# Review of antibody Fv variants against a VbhA antitoxin domain

The target was the antitoxin VbhA domain-containing protein from Actinomycetes.

Target sequence (residues cited without a chain prefix): MAETLDLDKRWPELFAQLDQAQHRAVMQALAASWHEGVQHTREDVENLTDYVRGAIDKDEYRRRAHAAARRGTA

Starting Fv, heavy (HC) and light (LC) chains, each numbered sequentially: VH: QVQLVQSGAEVKKPGASVKVSCKAFGYTFTDYEYHWVRQAPGQGLEWVGWIIAPRGMRNYAQKFQGRVTMTRDTSISTAYMELSRLRSDDTAVYYCAREGSADDKEAIWGQGTMVTVSS VL: DIQMTQSPSSVSASVGDRVTIACRASESVGNDLNWYQQRPGKAPQLLIYAASTLESGVPSRFSGSGSGTDFTLTINSLQPEDFATYYCQQDYNLSYTFGGGTKLEIK

Computed backbone of the complex, before any changes:
Amino acid sequence: MAETLDLDKRWPELFAQLDQAQHRAVMQALAASWHEGVQHTREDVENLTDYVRGAIDKDEYRRRAHAAARRGTA
Amino acid sequence: QVQLVQSGAEVKKPGASVKVSCKAFGYTFTDYEYHWVRQAPGQGLEWVGWIIAPRGMRNYAQKFQGRVTMTRDTSISTAYMELSRLRSDDTAVYYCAREGSADDKEAIWGQGTMVTVSS
Amino acid sequence: DIQMTQSPSSVSASVGDRVTIACRASESVGNDLNWYQQRPGKAPQLLIYAASTLESGVPSRFSGSGSGTDFTLTINSLQPEDFATYYCQQDYNLSYTFGGGTKLEIK
């Protein structure tokens, strides 16, 4: 059994502006992706938490995901 | 034209798995999020989960955690949903849908795939 | 997951009537609430997003209101094509849940 995903402990500053429900939602999505073999970068987590807290809209999230894909492992 | 085309109907026995495909045409597949929604005969819509094409970020409804896997193959513009350990109450039409954009909020829906689970 | 409770589950009405449909979220979803119409044998179609904004091409007899946890879809002066099932759906954060649906039937 793989250990629990600890990205909110690794980059706690990215979660600091999230309320409890937002924090749970982000961790659920990260865990689901991690179980499928995705290795999240800090940028992946930052883009997702920024989107969830409303700092960026969906189109900006998409643009950032594209840019990260060109630079990242996927 | 912009569309999503799903794989054909499936008949499965309890305990089996099913994998439904959803192929995109007429736009850049990797620009969007893909949702899976199911509808049991005579029942309402039920969200199963989503996957974001560029990075493969995904999330599933709590009731499907551990039984559903959403994947994609960006080289053939195709999203997939696999549901395992099937039981009779998984009988439903399974839809894929591309989430809308800032300029056009309407989702694009596939035609649906009937999955029947019976002993 | 945020639970969406929709009422009534069905309503019988006549052409020309005004109908209201309620949707309640188990926790605040802000304005991140959509309304879908589904005609028999068809995929759902978006009517309203962001609680109150009509999707392009949707007739003005449809309107949405509410925020937070309580939302309403109103259809003024029902037309024959409006007899369908209606769903609310929240898209707050990363989880998307539907209400149980409201079937609108011709009286």

All structures and outcomes here are computed predictions, untested by experiment.

## 1. HC R58→L and LC L94→F

HC R58 lay against target A32, S33 and E36, with a backbone hydrogen bond to S33, while LC L94 sat among V26, L48, Y51 and V52. The predicted verdict against the starting design, the first incumbent, was neutral.

HC L58 kept the arginine's contacts, suggesting that they did not require a positive charge. LC F94 traded V26 and V52 for Y61. Neither edit was kept.

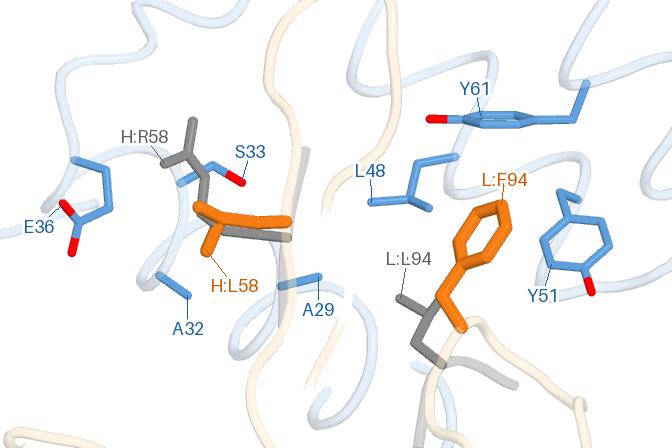
HC R58→L and LC L94→F near S33, E36, L48 and Y51, with old side chains gray, new ones orange and target residues blue. Only one of the repeated predictions is pictured each time, with dashes for its possible hydrogen bonds; the text follows the consensus of the predictions, so the two can differ.

## 2. HC M57→N and HC A102→N

HC M57 touched L30, H40 and L48, and the backbone of HC A102 hydrogen-bonded to D59. According to the structural model, the pair left binding unaffected.

HC N57 exchanged the methionine's packing for a hydrogen bond to Y61, and HC N102 added a side-chain bond to D59. Polar gains may have offset lost packing. The incumbent stayed.

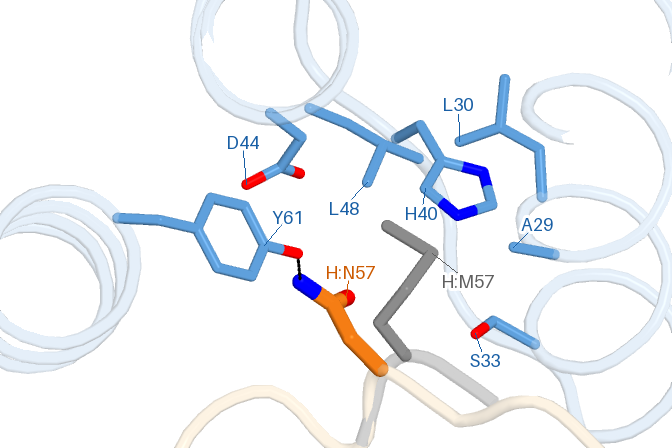
HC M57→N with target L30, H40, L48 and Y61.

## 3. HC S101→R

HC S101, in CDR-H3, only grazed D59 and R62. Introducing arginine brought no shift in predicted binding.

The longer side chain rested against R62 without forming a salt bridge to D59, so its charge apparently found no useful partner. The edit was dropped.

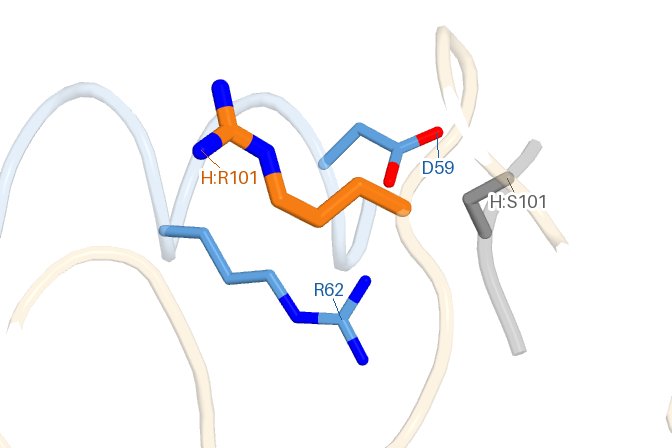
HC S101→R with target D59 and R62.

## 4. HC E33→Y and HC P54→F

HC E33, in CDR-H1, formed a salt bridge with R62, and HC P54, in CDR-H2, rested on A65 and H66. This candidate's computed verdict was neutral.

HC Y33 replaced the salt bridge with packing against Y61 and R62, perhaps an even exchange. HC F54 reached the same residues as proline despite its bulk. Neither was retained.

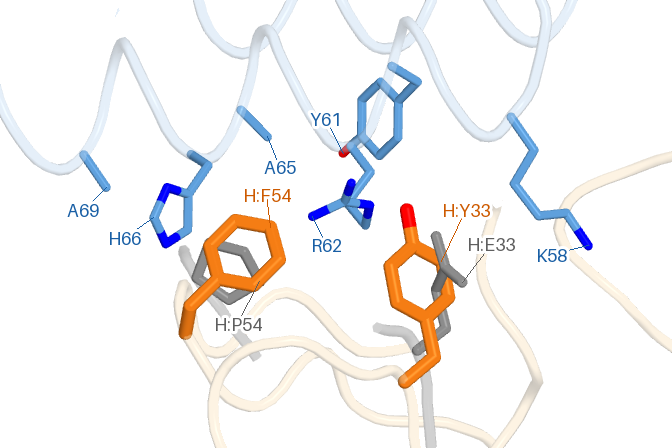
HC E33→Y and HC P54→F with target Y61, R62, A65 and H66.

## 5. HC E33→V

This candidate replaced the glutamate paired with R62 by a small, branched hydrophobic residue. In the model, the edit increased binding, and it entered the incumbent.

HC V33 only brushed R62, but HC S101 gained a hydrogen bond to that arginine and HC Q65 met Q28. The salt bridge may not have repaid the cost of stripping water from a carboxylate, and valine, being smaller than tyrosine, may have left R62 room for other partners.

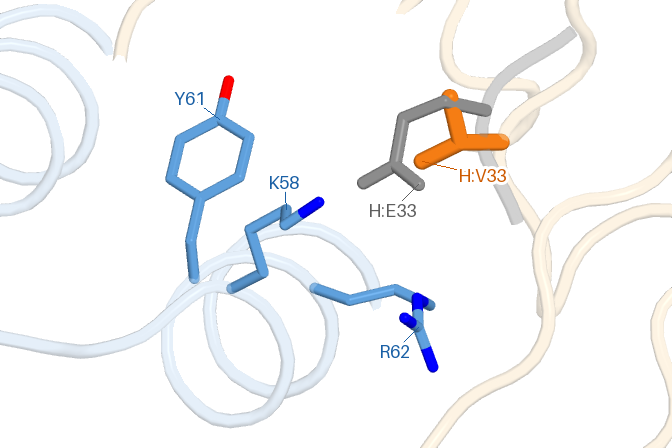
HC E33→V with target K58, Y61 and R62.

## 6. HC S101→T

HC S101 now hydrogen-bonded to R62. Putting threonine there produced no change in expected binding.

Threonine packed against R62 instead of bonding to it, which suggests that the serine's bond alone did not explain the previous gain. Serine stayed.

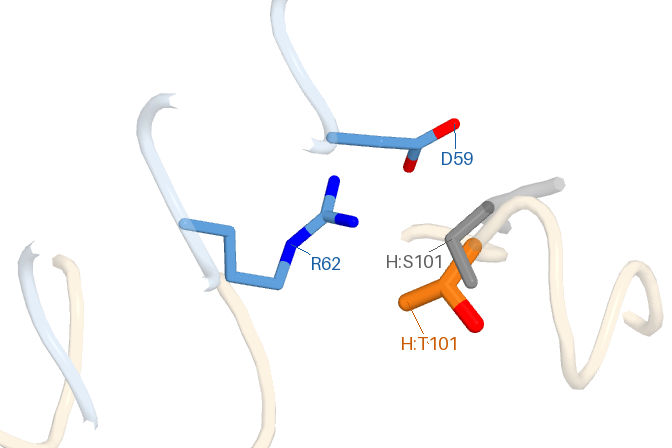
HC S101→T with target D59 and R62.

## 7. LC Y96→F

This edit removed the hydroxyl from LC Y96, a CDR-L3 residue in light contact with Y51 and K58. The prediction came out neutral.

LC F96 made no stable target contact. LC Y92 and LC N93 gained contacts around A21 and Q22, while the heavy chain lost some at S33, R62 and H66. These shifts may have cancelled, and tyrosine was retained.

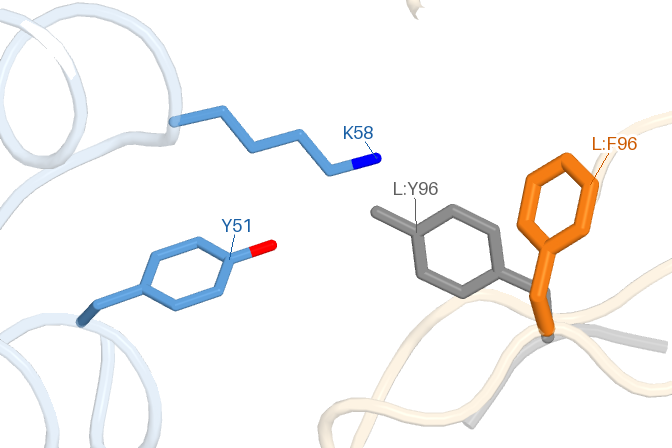
LC Y96→F with target Y51 and K58.

## 8. HC R58→Y

HC R58 still ran along A32, S33 and E36, its backbone bonded to S33. According to the model, tyrosine sharply decreased binding, and it was rejected.

The complex could not be placed reliably, so no contacts explain the loss. Since leucine had been tolerated in candidate 1, the rigid ring was a likelier cause than the missing charge.

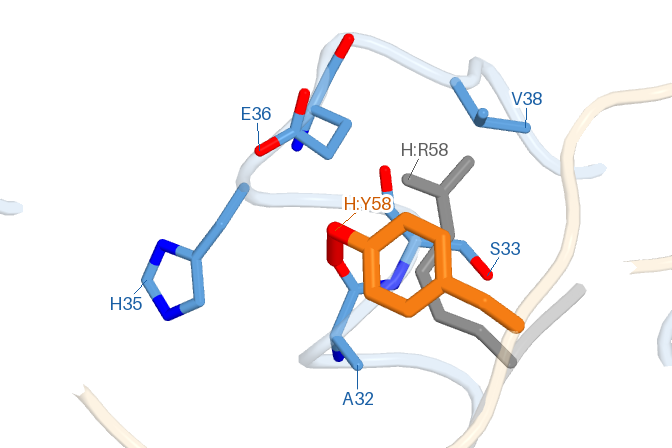
HC R58→Y with target A32, S33 and E36.

## 9. HC D31→H and HC P54→F

HC D31 hydrogen-bonded to H66 and lay against it, while HC P54 touched A65 and H66. Introducing both edits gave a decline in predicted binding.

HC H31 still touched H66 but lost the bond to it, and its backbone bonded to R62. HC F54 kept only A65, and HC I52 and HC S101 lost contacts with R62. The larger rings may have crowded this helix, though neither can be blamed alone. The incumbent stood.

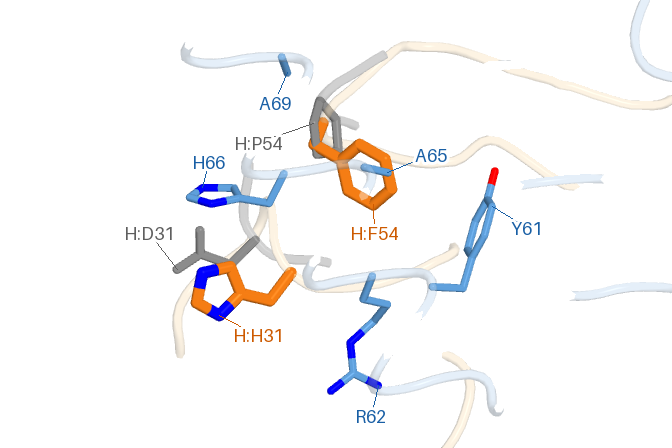
HC D31→H and HC P54→F with target R62, A65 and H66.

## 10. HC P54→S and HC M57→L

Both edits fell in CDR-H2, where HC P54 met A65 and H66, and HC M57 reached L30, H40 and L48. The predicted verdict was a large gain, and both were carried forward.

HC S54 only skimmed A65, H66 and A69, as HC L57 did S33, V38, H40 and Y61. Elsewhere, HC K105 gained a salt bridge to D59 and LC N93 met V52, while HC E99 lost its bridge to K58. Local contacts do not explain so large a gain. The loop may have relaxed and let the Fv settle differently, but neither edit was tested alone.

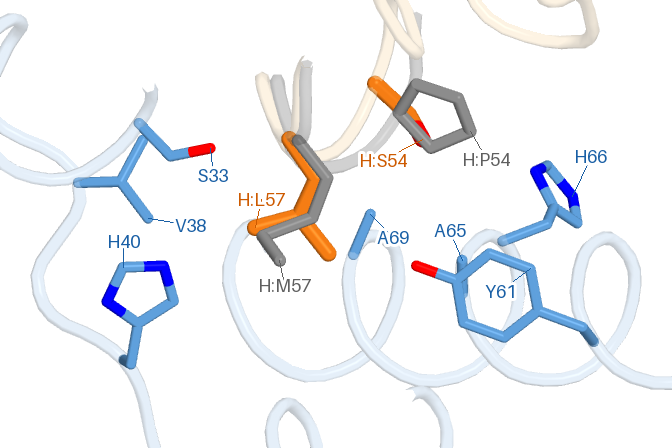
HC P54→S and HC M57→L with target H40, Y61, A65 and H66.

## 11. LC L94→I

LC L94 occupied a hydrophobic patch formed by A25, V26, L48, Y51 and V52. The model indicated that isoleucine increased binding, and this candidate became the incumbent.

LC I94 kept only A25, Y51 and V52. However, HC W50 and HC I52 gained packing against R62, and the HC T30 backbone bonded to H66. Branching nearer the backbone may have seated the whole Fv more favorably.

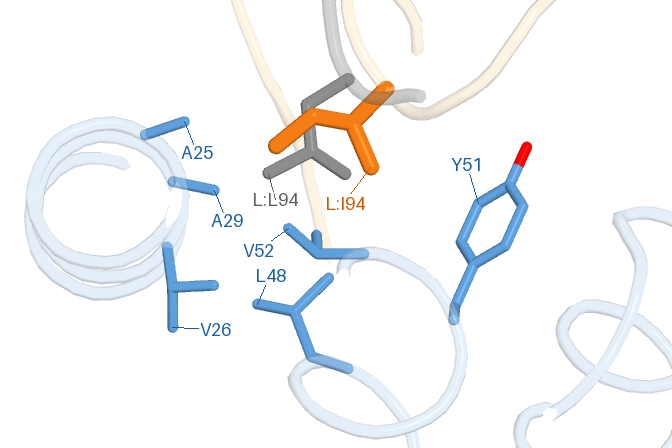
LC L94→I with target A25, V26, L48, Y51 and V52.

## 12. HC I52→L

HC I52 nestled against Y61, R62 and A65. Swapping in leucine lowered predicted binding.

HC L52 touched A65 and H66 instead. HC W50 lost R62, and HC T30 and HC S54 lost contacts with H66. Because these isomers are similarly hydrophobic, shape probably mattered. Isoleucine stayed.

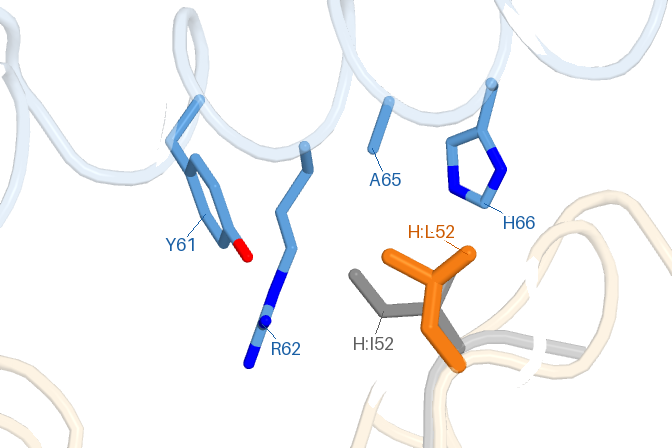
HC I52→L with target Y61, R62, A65 and H66.

## 13. HC D31→T and LC I94→M

HC D31 now bonded to H66 through its backbone, and LC I94 contacted A25, Y51 and V52. The computed verdict was a large loss, and both edits were discarded.

No dependable bound arrangement emerged. Flexible methionine may have fitted the patch poorly, or threonine may have disturbed CDR-H1, but their effects could not be separated.

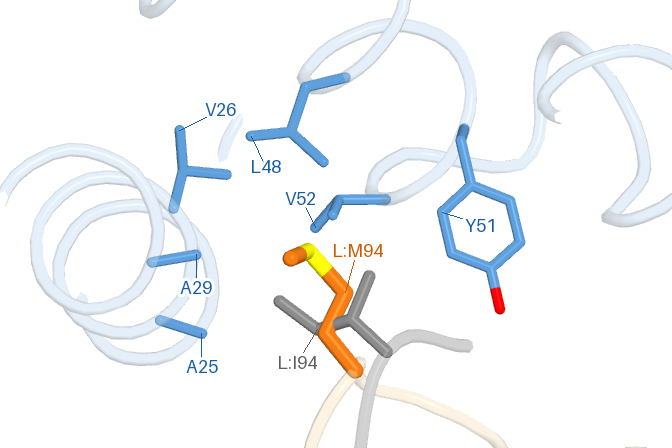
LC I94→M with target A25, Y51 and V52.

## 14. HC L57→T

HC L57 sat loosely among S33, V38, H40, D44, Y61 and A65. As modelled, threonine left binding essentially unchanged.

HC T57 touched H40 and hydrogen-bonded to it, while HC I52 lost contact with R62, plausibly a balanced trade. Leucine was kept.

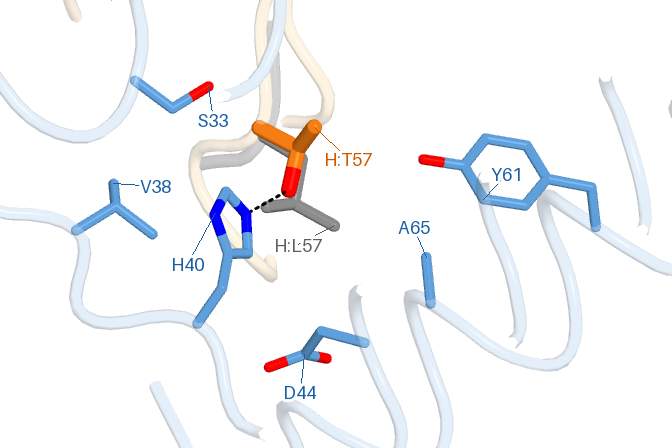
HC L57→T with target S33, V38, H40 and Y61.

## 15. HC I52→L and LC N93→G

HC I52 contacted Y61, R62 and A65. LC N93 lay against V52, bonding through its side chain to the backbones of Y51 and V52, and through its own backbone to Y51. Introducing the pair brought a steep decline in predicted binding.

HC L52 touched only H66, and LC G93 kept only the backbone bond. The loss exceeded that from HC I52→L alone, suggesting an added cost from removing the asparagine's bonds or loosening the loop. Neither edit was kept.

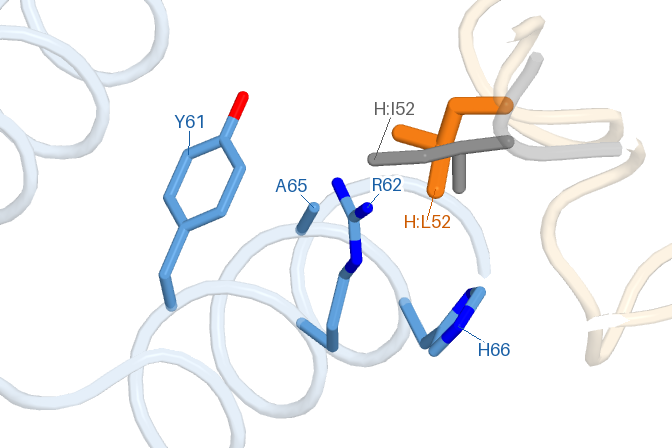
HC I52→L with target Y61, R62, A65 and H66.

## The final design and what the target favors

Candidate 11 was the best overall, carrying HC E33→V, HC P54→S, HC M57→L and LC L94→I. It ranked far above the start in predicted binding, with a confidently modelled interface.

Final sequences: VH: QVQLVQSGAEVKKPGASVKVSCKAFGYTFTDYVYHWVRQAPGQGLEWVGWIIASRGLRNYAQKFQGRVTMTRDTSISTAYMELSRLRSDDTAVYYCAREGSADDKEAIWGQGTMVTVSS VL: DIQMTQSPSSVSASVGDRVTIACRASESVGNDLNWYQQRPGKAPQLLIYAASTLESGVPSRFSGSGSGTDFTLTINSLQPEDFATYYCQQDYNISYTFGGGTKLEIK

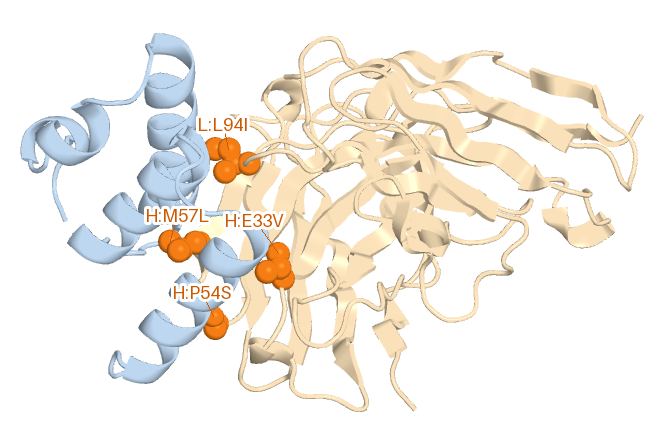
The final complex, with the target pale blue, the binder pale orange and side chains that differ from the start as orange spheres.

Along the target helix spanning K58 to A69, the predictions favor compact side chains: HC V33 against R62, β-branched HC I52 against Y61, R62 and A65, and small, polar HC S54 at H66, though serine was only tested alongside HC L57. Complementary charges complete this face, with HC E99 paired to R62, HC K105 to D59 and LC D91 to K58. Nearby, HC R55 pairs with D44.

Around Y51 and V52, they favor isoleucine at LC 94 and a hydrogen-bonding asparagine at LC 93. Beside S33 and E36, HC 58 appears to suit an aliphatic stretch, as in arginine or leucine. HC 57 and HC 101 tolerate some variety.

The predictions argue against tyrosine at HC 58, leucine at HC 52 and probably glycine at LC 93. Replacing HC D31 or placing methionine at LC 94 also warrants caution, although that evidence comes only from paired edits.